# Side-chain variants of a minibinder against a Micrococcaceae protein phosphatase

The starting design was an 88-residue minibinder modelled against a protein phosphatase from Micrococcaceae, with its first strand lying alongside a strand of the target. All structures and effects described here are computational predictions, untested by experiment.

Target sequence: MNELNQVKDWDIKLNVGYASDRGLKRELNEDSLIAAEPIFAVADGMGGHEAGEVASGICVRTLGESSIIGQHAPQFSAADLEELLRTADEQIRAETGGRAGTTLSGVVLVEESGMPYWLFFNVGDSRTYRLSQGRFGQISVDHSEVQELVDRGHITAAQAAGHPRRHVITRALGTGDDSEADYWLMPVEAGDRILICSDGLSTEVPEERIYALLGSVTDPQQAADALVQETLRCGARDNVTVVVVDAHGVDGDADLHTTAPRSNGAHDAEDSTLPGSDGNSTGTAVTEKEPR

Starting design: GRGRRFQFILYFDRREDDPDADDDFGGYVRFVFDLGELRSLEEVYELVSDTIRKVRRRTDLSEEELEELFRHLLPVISRWYEERIRRR

Co-folded model of the target and the binder:
């Protein structure tokens, strides 16, 4: 049961995994990520040759310069986040002349009224999903032409996935065009698993397989690696980048389940009870983009 | 586009005899609050009150827990509404 009165049990620790790969067809990896508590995000760069990696890189660099980096569940409002995103938009435009842009999807762990919350944000067609207590689904809504058709009732979500214009985005940071983000706020629940990804994952790997991998691989770094490997197995026509963020309640005894399988399985999630090691720190550094 | 989206999301465990259970497998219900459509603090109050009625019907929260939920939701949603106005 989700209880909003968590005054006595709100203390949350995060464990994080991430992976990024150029994929099999692209010359460069134009994706960037930040995994530096309390900010976790993926940026999918676009533009002329090499300019997309500059745009996504400036974006995550700007997020990483925020004064909240290293804080646990800071007081940080949607207005604060909007200003940070506006700064990123302006920096990208200043450094690229509006010739390149980036998507951005992610989450910030914040405190709201004395309790931990996820503050999600999205510009473009990168995505953020949540798996928790048998619930799996996309939290973000794509800024894409096909998503607008779905919202208007002109096509179904299934039709959007195969649509000829499925890659046409309607918002991005840095280009001078519409850069307005969407926001979602929800209470953190212990056991939450957040997946943030560029469209290289979602276009190659069916959502059902993403769900199965997230539910069966307990360690967030191993889950991130497995998602990228599955994308490569499926052909990896684009760059693929993922960040997996797990929230755990603070209980010294909770680490015992890393050595013992759980017997009761998730009623809606296919969680594995495999033993897991938790070596993540709170300030996982932003991985530099290095095309192979 | 359609402008920006501001949403607040809650999940609750579904009561065993939930009258709407045919549409939701998995033992829980999801509530999504679209704050972009609110025009006044009075509408915030009405939205939160309506939400409490729906939660009472679909979950096993006690009246004390429902009162605590109301007391928590009202300032949180009001703050998000006021932040939207301030950015105009």
């Amino acid at each position: 049961m989700n209880e909003l009165n968590q005054v006595k049990d709100w203390d949350i620790k995060l464990n994080v995994g991430y992976a990024s790969d150029r994929g099999l067809k692209r010359e460069l990896n134009e994706d960037s990520l930040i995994a530096a508590e309390p900010i976790f995000a993926v940026a999918d760069g676009m533009g002329g040759h090499e300019a997309g990696e500059v745009a996504s890189g400036i974006c995550v660099r700007t997020l990483g310069e925020s004064s909240i980096i290293g804080q646990h569940a800071p007081q940080f409002s949607a207005a604060d986040l909007e200003e940070l995103l506006r700064t990123a938009d302006e920096q990208i435009r200043a450094e690229t002349g509006g010739r390149a842009g980036t998507t951005l999807s992610g989450v910030v762990l914040v405190e709201e009224s004395g309790m931990p919350y996820w503050l999600f944000f999205n510009v473009g067609d990168s995505r953020t999903y949540r798996l928790s207590q048998g619930r799996f689904g996309q939290i973000s809504v794509d800024h894409s032409e096909v998503q607008e058709l779905v919202d208007r009732g002109h096509i179904t979500a299934a039709q959007a996935a195969g649509h000829p214009r499925r890659h046409v985005i309607t918002r991005a940071l840095g280009t001078g065009d519409d850069s307005e983000a969407d926001y979602w706020l929800m209470p953190v629940e212990a056991g939450d698993r957040i997946l943030i990804c560029s469209d290289g994952l979602s276009t190659e790997v069916p959502e059902e397989r993403i769900y199965a991998l997230l539910g069966s691989v307990t360690d967030p770094q191993q889950a991130a690696d497995a998602l990228v490997q599955e994308t490569l197995r499926c052909g990896a026509r684009d760059n693929v980048t993922v960040v997996v963020v797990d929230a755990h309640g603070v209980d010294g005894d909770a680490d015992l389940h890393t050595t013992a399988p759980r017997s009761n399985g998730a009623h809606d999630a296919e969680d594995s009870t495999l033993p897991g090691s938790d070596g993540n720190s709170t300030g996982t550094a932003v991985t530099e983009k290095e095309p192979r | 586009g359609r402008g920006r989206r501001f949403q607040f999301i809650l999940y609750f465990d579904r009561r065993e005899d939930d009258p709407d259970a045919d549409d939701d497998f998995g033992g829980y219900v999801r509530f999504v609050f679209d704050l972009g459509e609110l025009r006044s603090l009075e509408e915030v109050y009405e939205l939160v009150s309506d939400t409490i009625r729906k939660v009472r019907r679909r979950t096993d929260l006690s009246e004390e827990e429902l009162e605590e939920l109301f007391r928590h939701l009202l300032p949180v949603i009001s703050r998000w509404y006021e932040e939207r106005i301030r950015r105009r």

Binder R5, Q7 and I9 formed backbone hydrogen bonds with target Y183 and L185. On one side of this pairing, the binder's second helix set W80 against target A78, L119 and L185, while its R79 formed a salt bridge with target E112. On the other, binder Y11 and Y28 rested on target R135. Arginines near the binder's N terminus paired with target E82, D151, E180 and D182.

Each variant was made from, and compared with, the best design so far, called the reference. Swaps always name binder residues.

## 1. F12V+L73R+E83L

Neither F12 in the first strand nor L73 in the second helix had a stable target contact, and E83 only grazed target S77, A78 and A79. Computed binding went down, so the starting design remained the reference.

R73 hydrogen-bonded to the backbone of target H257, but the binder shifted and its H72 lost a hydrogen bond to target Y117. Replacing two hydrophobic residues may have disturbed the binder's own packing, although no single swap can be blamed.

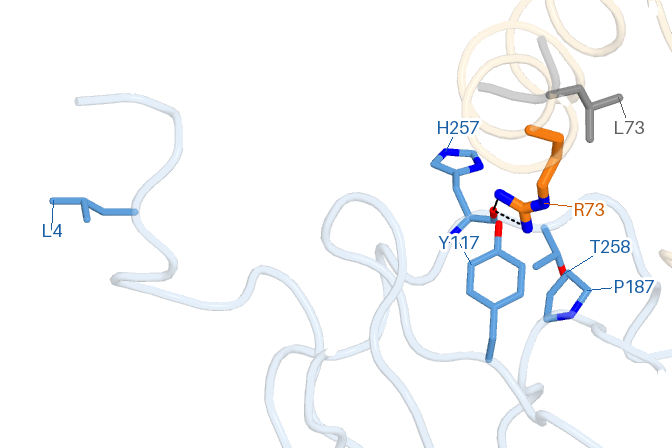
L73R, with the old side chain gray, the new one orange, and target residues including Y117, P187 and H257 blue. Throughout, dashed lines are the polar contacts of just the one model drawn; some don't hold up in repeat predictions, and the text doesn't count them.

## 2. R84F

R84, late in the second helix, made no lasting contact with the target. The swap raised computed binding and was carried forward.

F84 lay against target A78, A79, E82 and Y183, and in the adjusted pose binder W80 gained a hydrogen bond to target E112. The ring probably helped by covering a largely nonpolar patch that arginine had left unused.

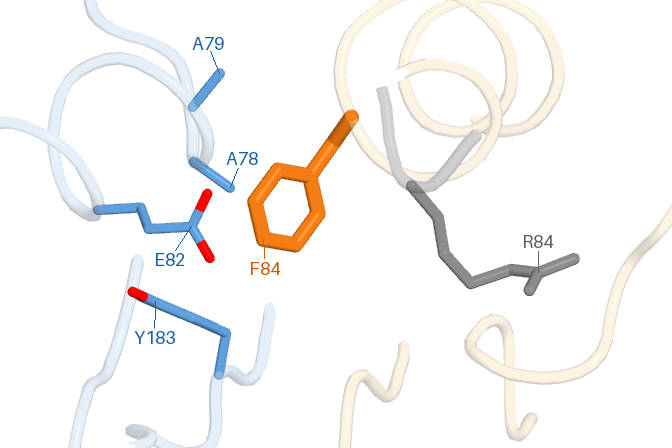
R84F beside target A78, A79, E82 and Y183.

## 3. Y11E

In the reference, Y11 of the first strand leaned on target R130 and M186. Computed binding went up, and this variant became the reference.

E11 kept the contact with M186 and formed salt bridges with target R130 and R135. A carboxylate appears to suit this pair of positive charges better than a neutral ring.

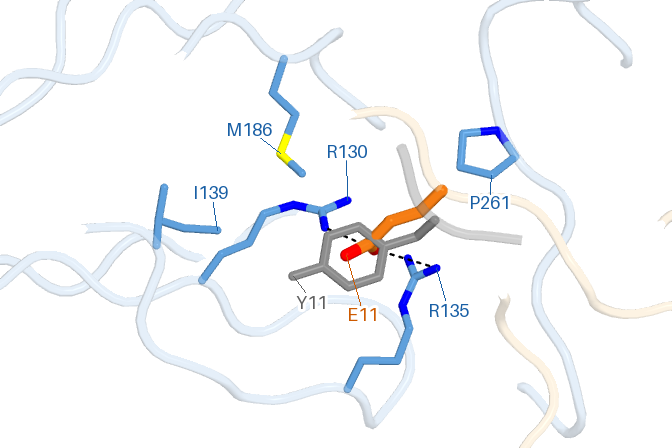
Y11E with target R130, R135 and M186.

## 4. D13P

D13, at the end of the first strand, touched target S263 and hydrogen-bonded to the backbone of N264. With proline there, computed binding rose, and the swap was retained.

P13 only brushed target N264, while the shifted binder gained a backbone hydrogen bond from its R4 to target E180. The local contacts do not explain the gain; proline may have helped by restricting the backbone.

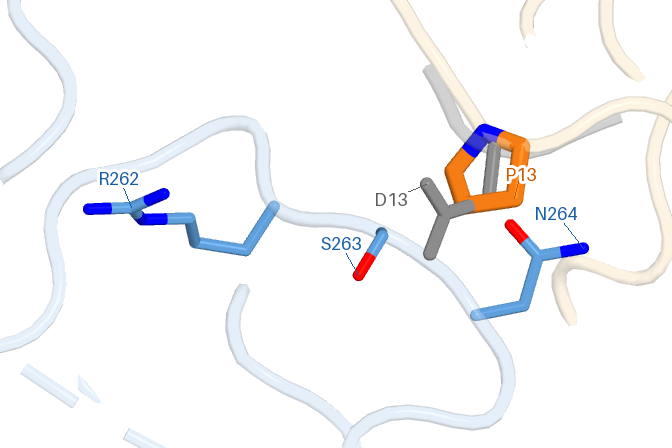
D13P near target R262, S263 and N264.

## 5. E11Y

This swap restored tyrosine where E11 bridged target R130 and R135, close to the like charge of target E189. Computed binding fell, and the reference kept E11.

Y11 rested on R135, but both salt bridges were gone. Together with variant 3, this suggests that charge pairing matters more here than aromatic packing.

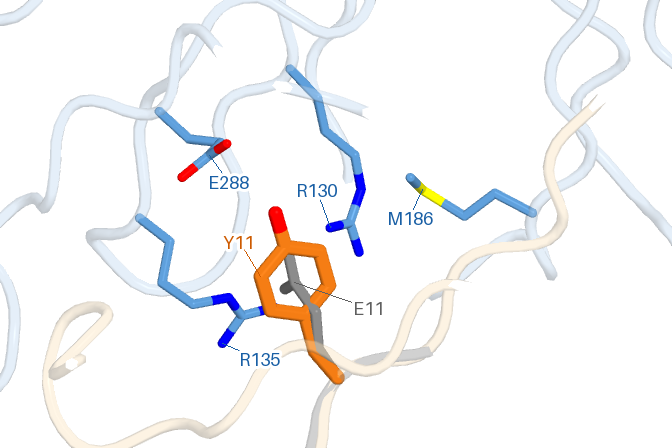
E11Y near target R130, R135 and M186, with the old binder superimposed on the new pose.

## 6. F25D

F25, in the loop before the second strand, lay against target R135. Computed binding was essentially unchanged, and the reference stood.

D25 scarcely reached R135 and formed no salt bridge, so placing an acid near this arginine was not enough in itself. A new salt bridge between binder R88 and target E82 may have offset hydrogen bonds lost elsewhere.

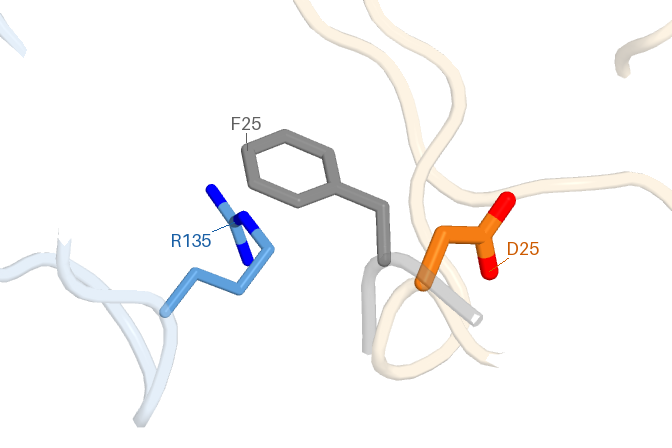
F25D beside target R135.

## 7. Q7E

Q7 paired through its backbone with target Y183 and L185, and both touched and hydrogen-bonded to W184. The swap left computed binding about level and was not kept.

E7 reproduced all of these contacts despite a shift in pose. Its similar shape probably allowed this, and the added charge found no salt-bridge partner.

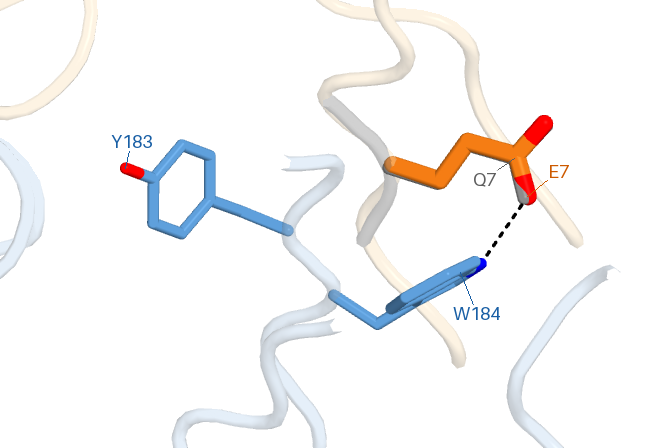
Q7E with target Y183 and W184.

## 8. F8M

F8, in the first strand, sat against target Y117 and L185. There was no appreciable change in computed binding, so F8 stayed.

M8 retained Y117 but lost L185, while binder I9 gained contact with target I139. One hydrophobic contact may have compensated for another.

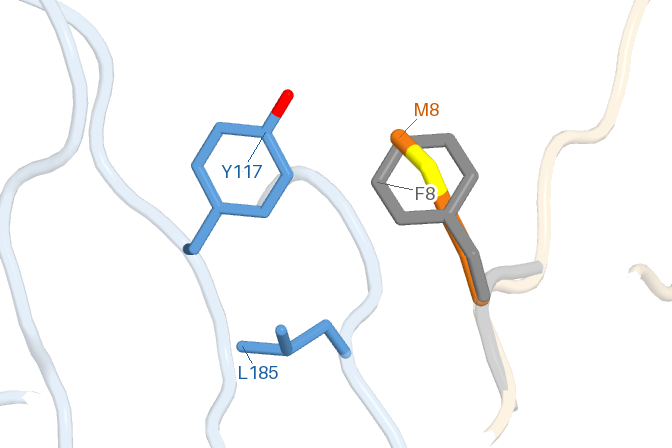
F8M next to target Y117 and L185.

## 9. E65K+E68R+F84N

In the second helix, E65 and E68 had no persistent target contacts, whereas F84 covered target A78, A79, E82 and Y183. Computed binding held steady, and none of the swaps was adopted.

K65 made no stable contact, and R68 skimmed the target's N terminus. N84 touched target A78 and hydrogen-bonded to the backbone of A79. That bond may have replaced some of the ring's contribution, but the accompanying charge reversals prevent a clean comparison.

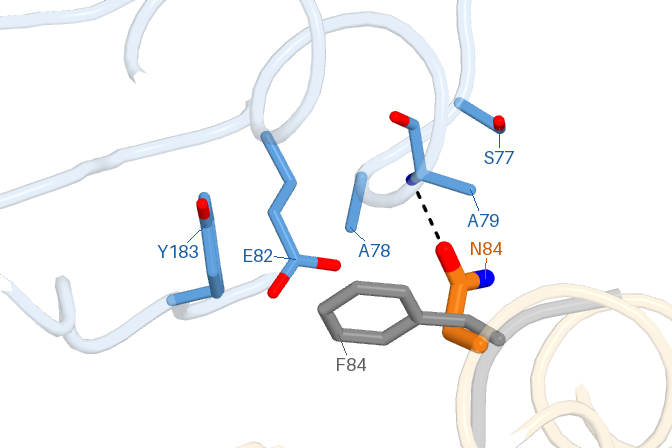
F84N among target A78, A79, E82 and Y183.

## 10. R79D

R79, in the second helix, formed a salt bridge with target E112 and a hydrogen bond with S113. Reversing its charge made little difference to computed binding, and the reference was unchanged.

D79 lost both interactions and sat near the negative charge of E112. The contacts do not account for this tolerance, though solvent may screen charges at this site.

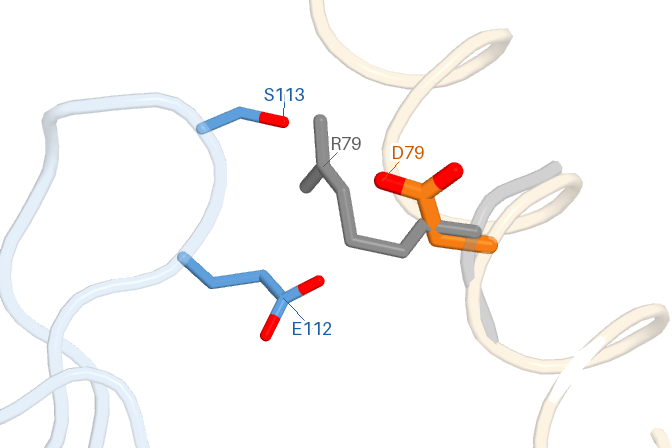
R79D beside target E112 and S113.

## 11. F6V+F8L+F33M

In the first strand, F6 contacted target A78 and Y183, and F8 contacted target Y117 and L185. F33, in the second strand, had no regular target partner. Computed binding went up, and all three swaps entered the reference.

V6 only grazed Y183, L8 kept L185, and M33 remained without a stable contact. These sparser contacts do not explain the improvement. Smaller side chains may have let the binder settle better in its shifted pose, but no swap was tested alone.

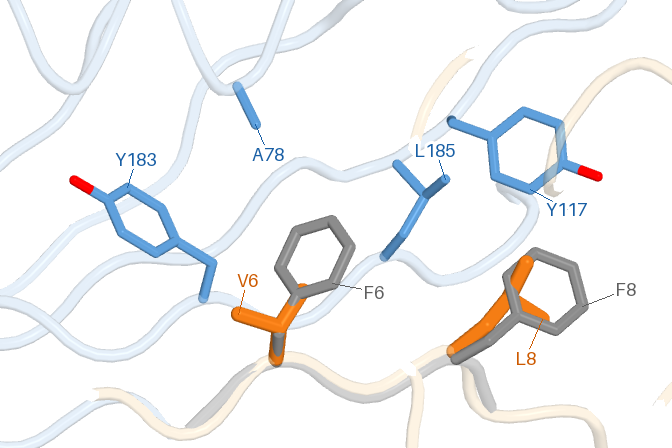
F8L and F6V with target A78, Y117, Y183 and L185.

## 12. F25D+E43D+P75S

F25 rested on target R135, E43 in the first helix had no sustained contact, and P75 in the second helix lightly touched target S113. Computed binding stayed about the same, and the variant was set aside.

S75 gained a hydrogen bond to S113, D25 again barely reached R135, and D43 found no partner. Since F25D alone had been neutral in an earlier reference, all three effects may have been small.

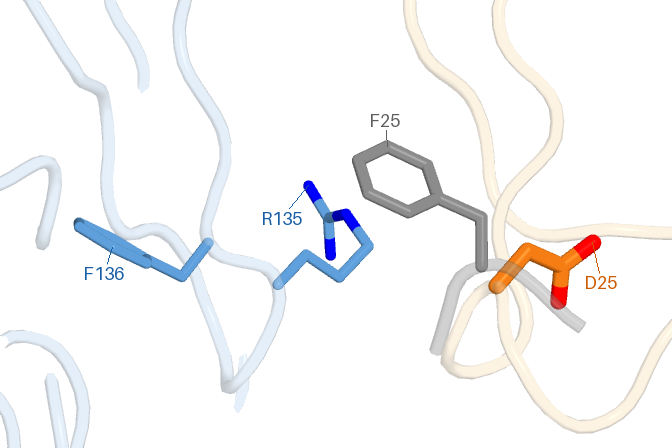
F25D near target R135 and F136.

## 13. E68W

E68, in the second helix, made glancing contact with target E3 and L4. Tryptophan left computed binding much as it was and was not retained.

W68 lay against target M115. This contact may have been too peripheral to matter, unlike the patch covered by binder F84.

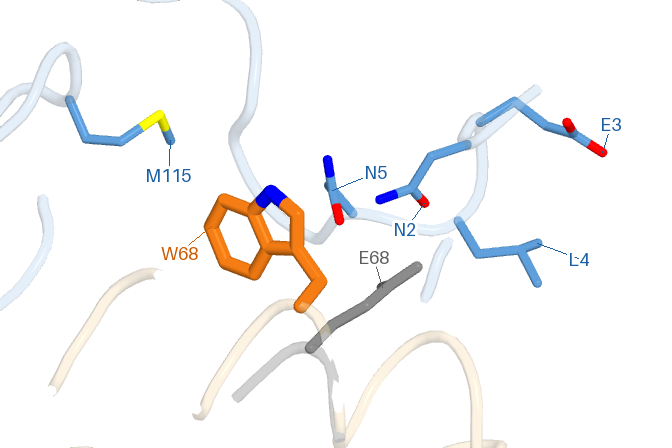
E68W with target E3, L4 and M115.

## 14. L73V

L73 just reached target Y117. Computed binding moved neither clearly up nor down, and leucine stayed.

V73 had no stable target contact, suggesting that the marginal contact of leucine contributed little.

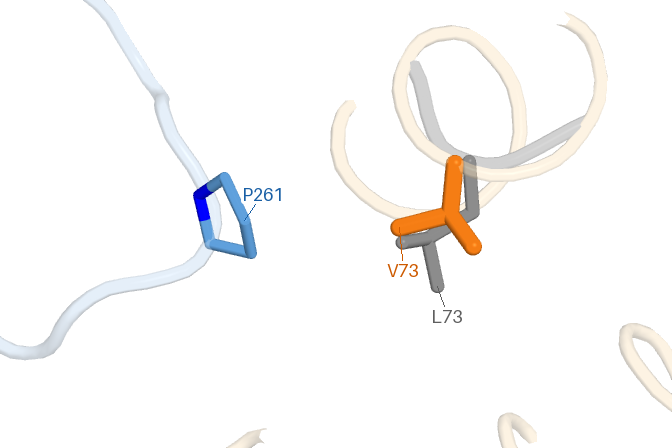
L73V and target P261, with the old binder superimposed on the new pose.

## 15. G3R+Q7I+P75D

G3, in the N-terminal loop, made a backbone hydrogen bond with target R171. Q7 paired with target Y183 and L185 and hydrogen-bonded to W184, while P75 brushed target S113. The result was similar computed binding, and the reference was retained.

R3 and I7 preserved the backbone bonds. I7 still lay against W184 but lost the hydrogen bond to it, and D75 gained one to S113. Positions 3 and 7 probably tolerated change because they act largely through the main chain.

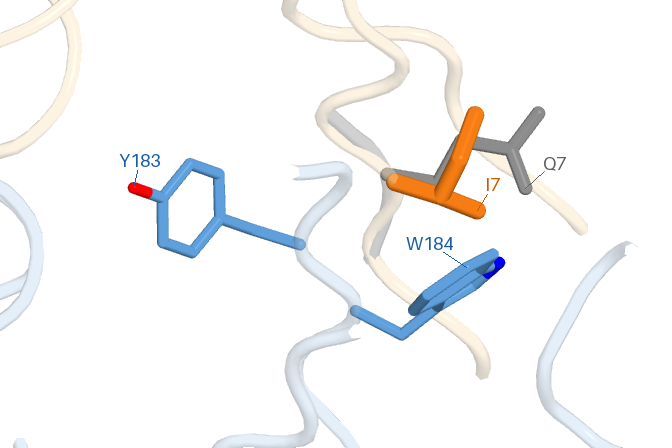
Q7I beside target Y183 and W184.

## The final design and what the target favors

The best design was variant 11, carrying F6V+F8L+Y11E+D13P+F33M+R84F. Its computed binding was far above that of the start, and its interface was predicted with confidence.

Final design: GRGRRVQLILEFPRREDDPDADDDFGGYVRFVMDLGELRSLEEVYELVSDTIRKVRRRTDLSEEELEELFRHLLPVISRWYEEFIRRR

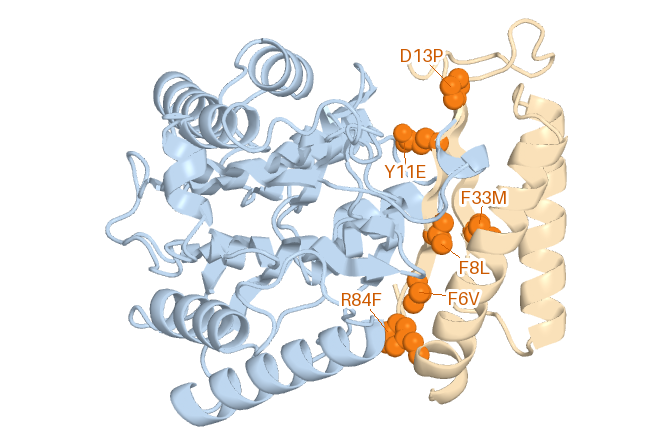
The final complex, with the target pale blue, the binder pale orange, and side chains that differ from the start as orange spheres.

The predictions favor a binder whose residues 5, 7 and 9 pair by backbone with target Y183 and L185, with binder R4 and R5 meeting target E82 and D182. Position 7 accepted glutamine, glutamate or isoleucine. The clearest side-chain preference was for glutamate at binder position 11, facing target R130 and R135. On the second helix, W80 covered target A78, L119 and L185, and phenylalanine outperformed arginine at position 84, although asparagine was tolerated in combination. Proline was favored at position 13, as were smaller hydrophobic residues at 6, 8 and 33 taken together.

The models argue against tyrosine at position 11 and against F12V+L73R+E83L as a set. They showed little sensitivity to the swaps tried at binder positions 25, 68, 75 and 79, where gaining or losing a contact did not appreciably change predicted binding.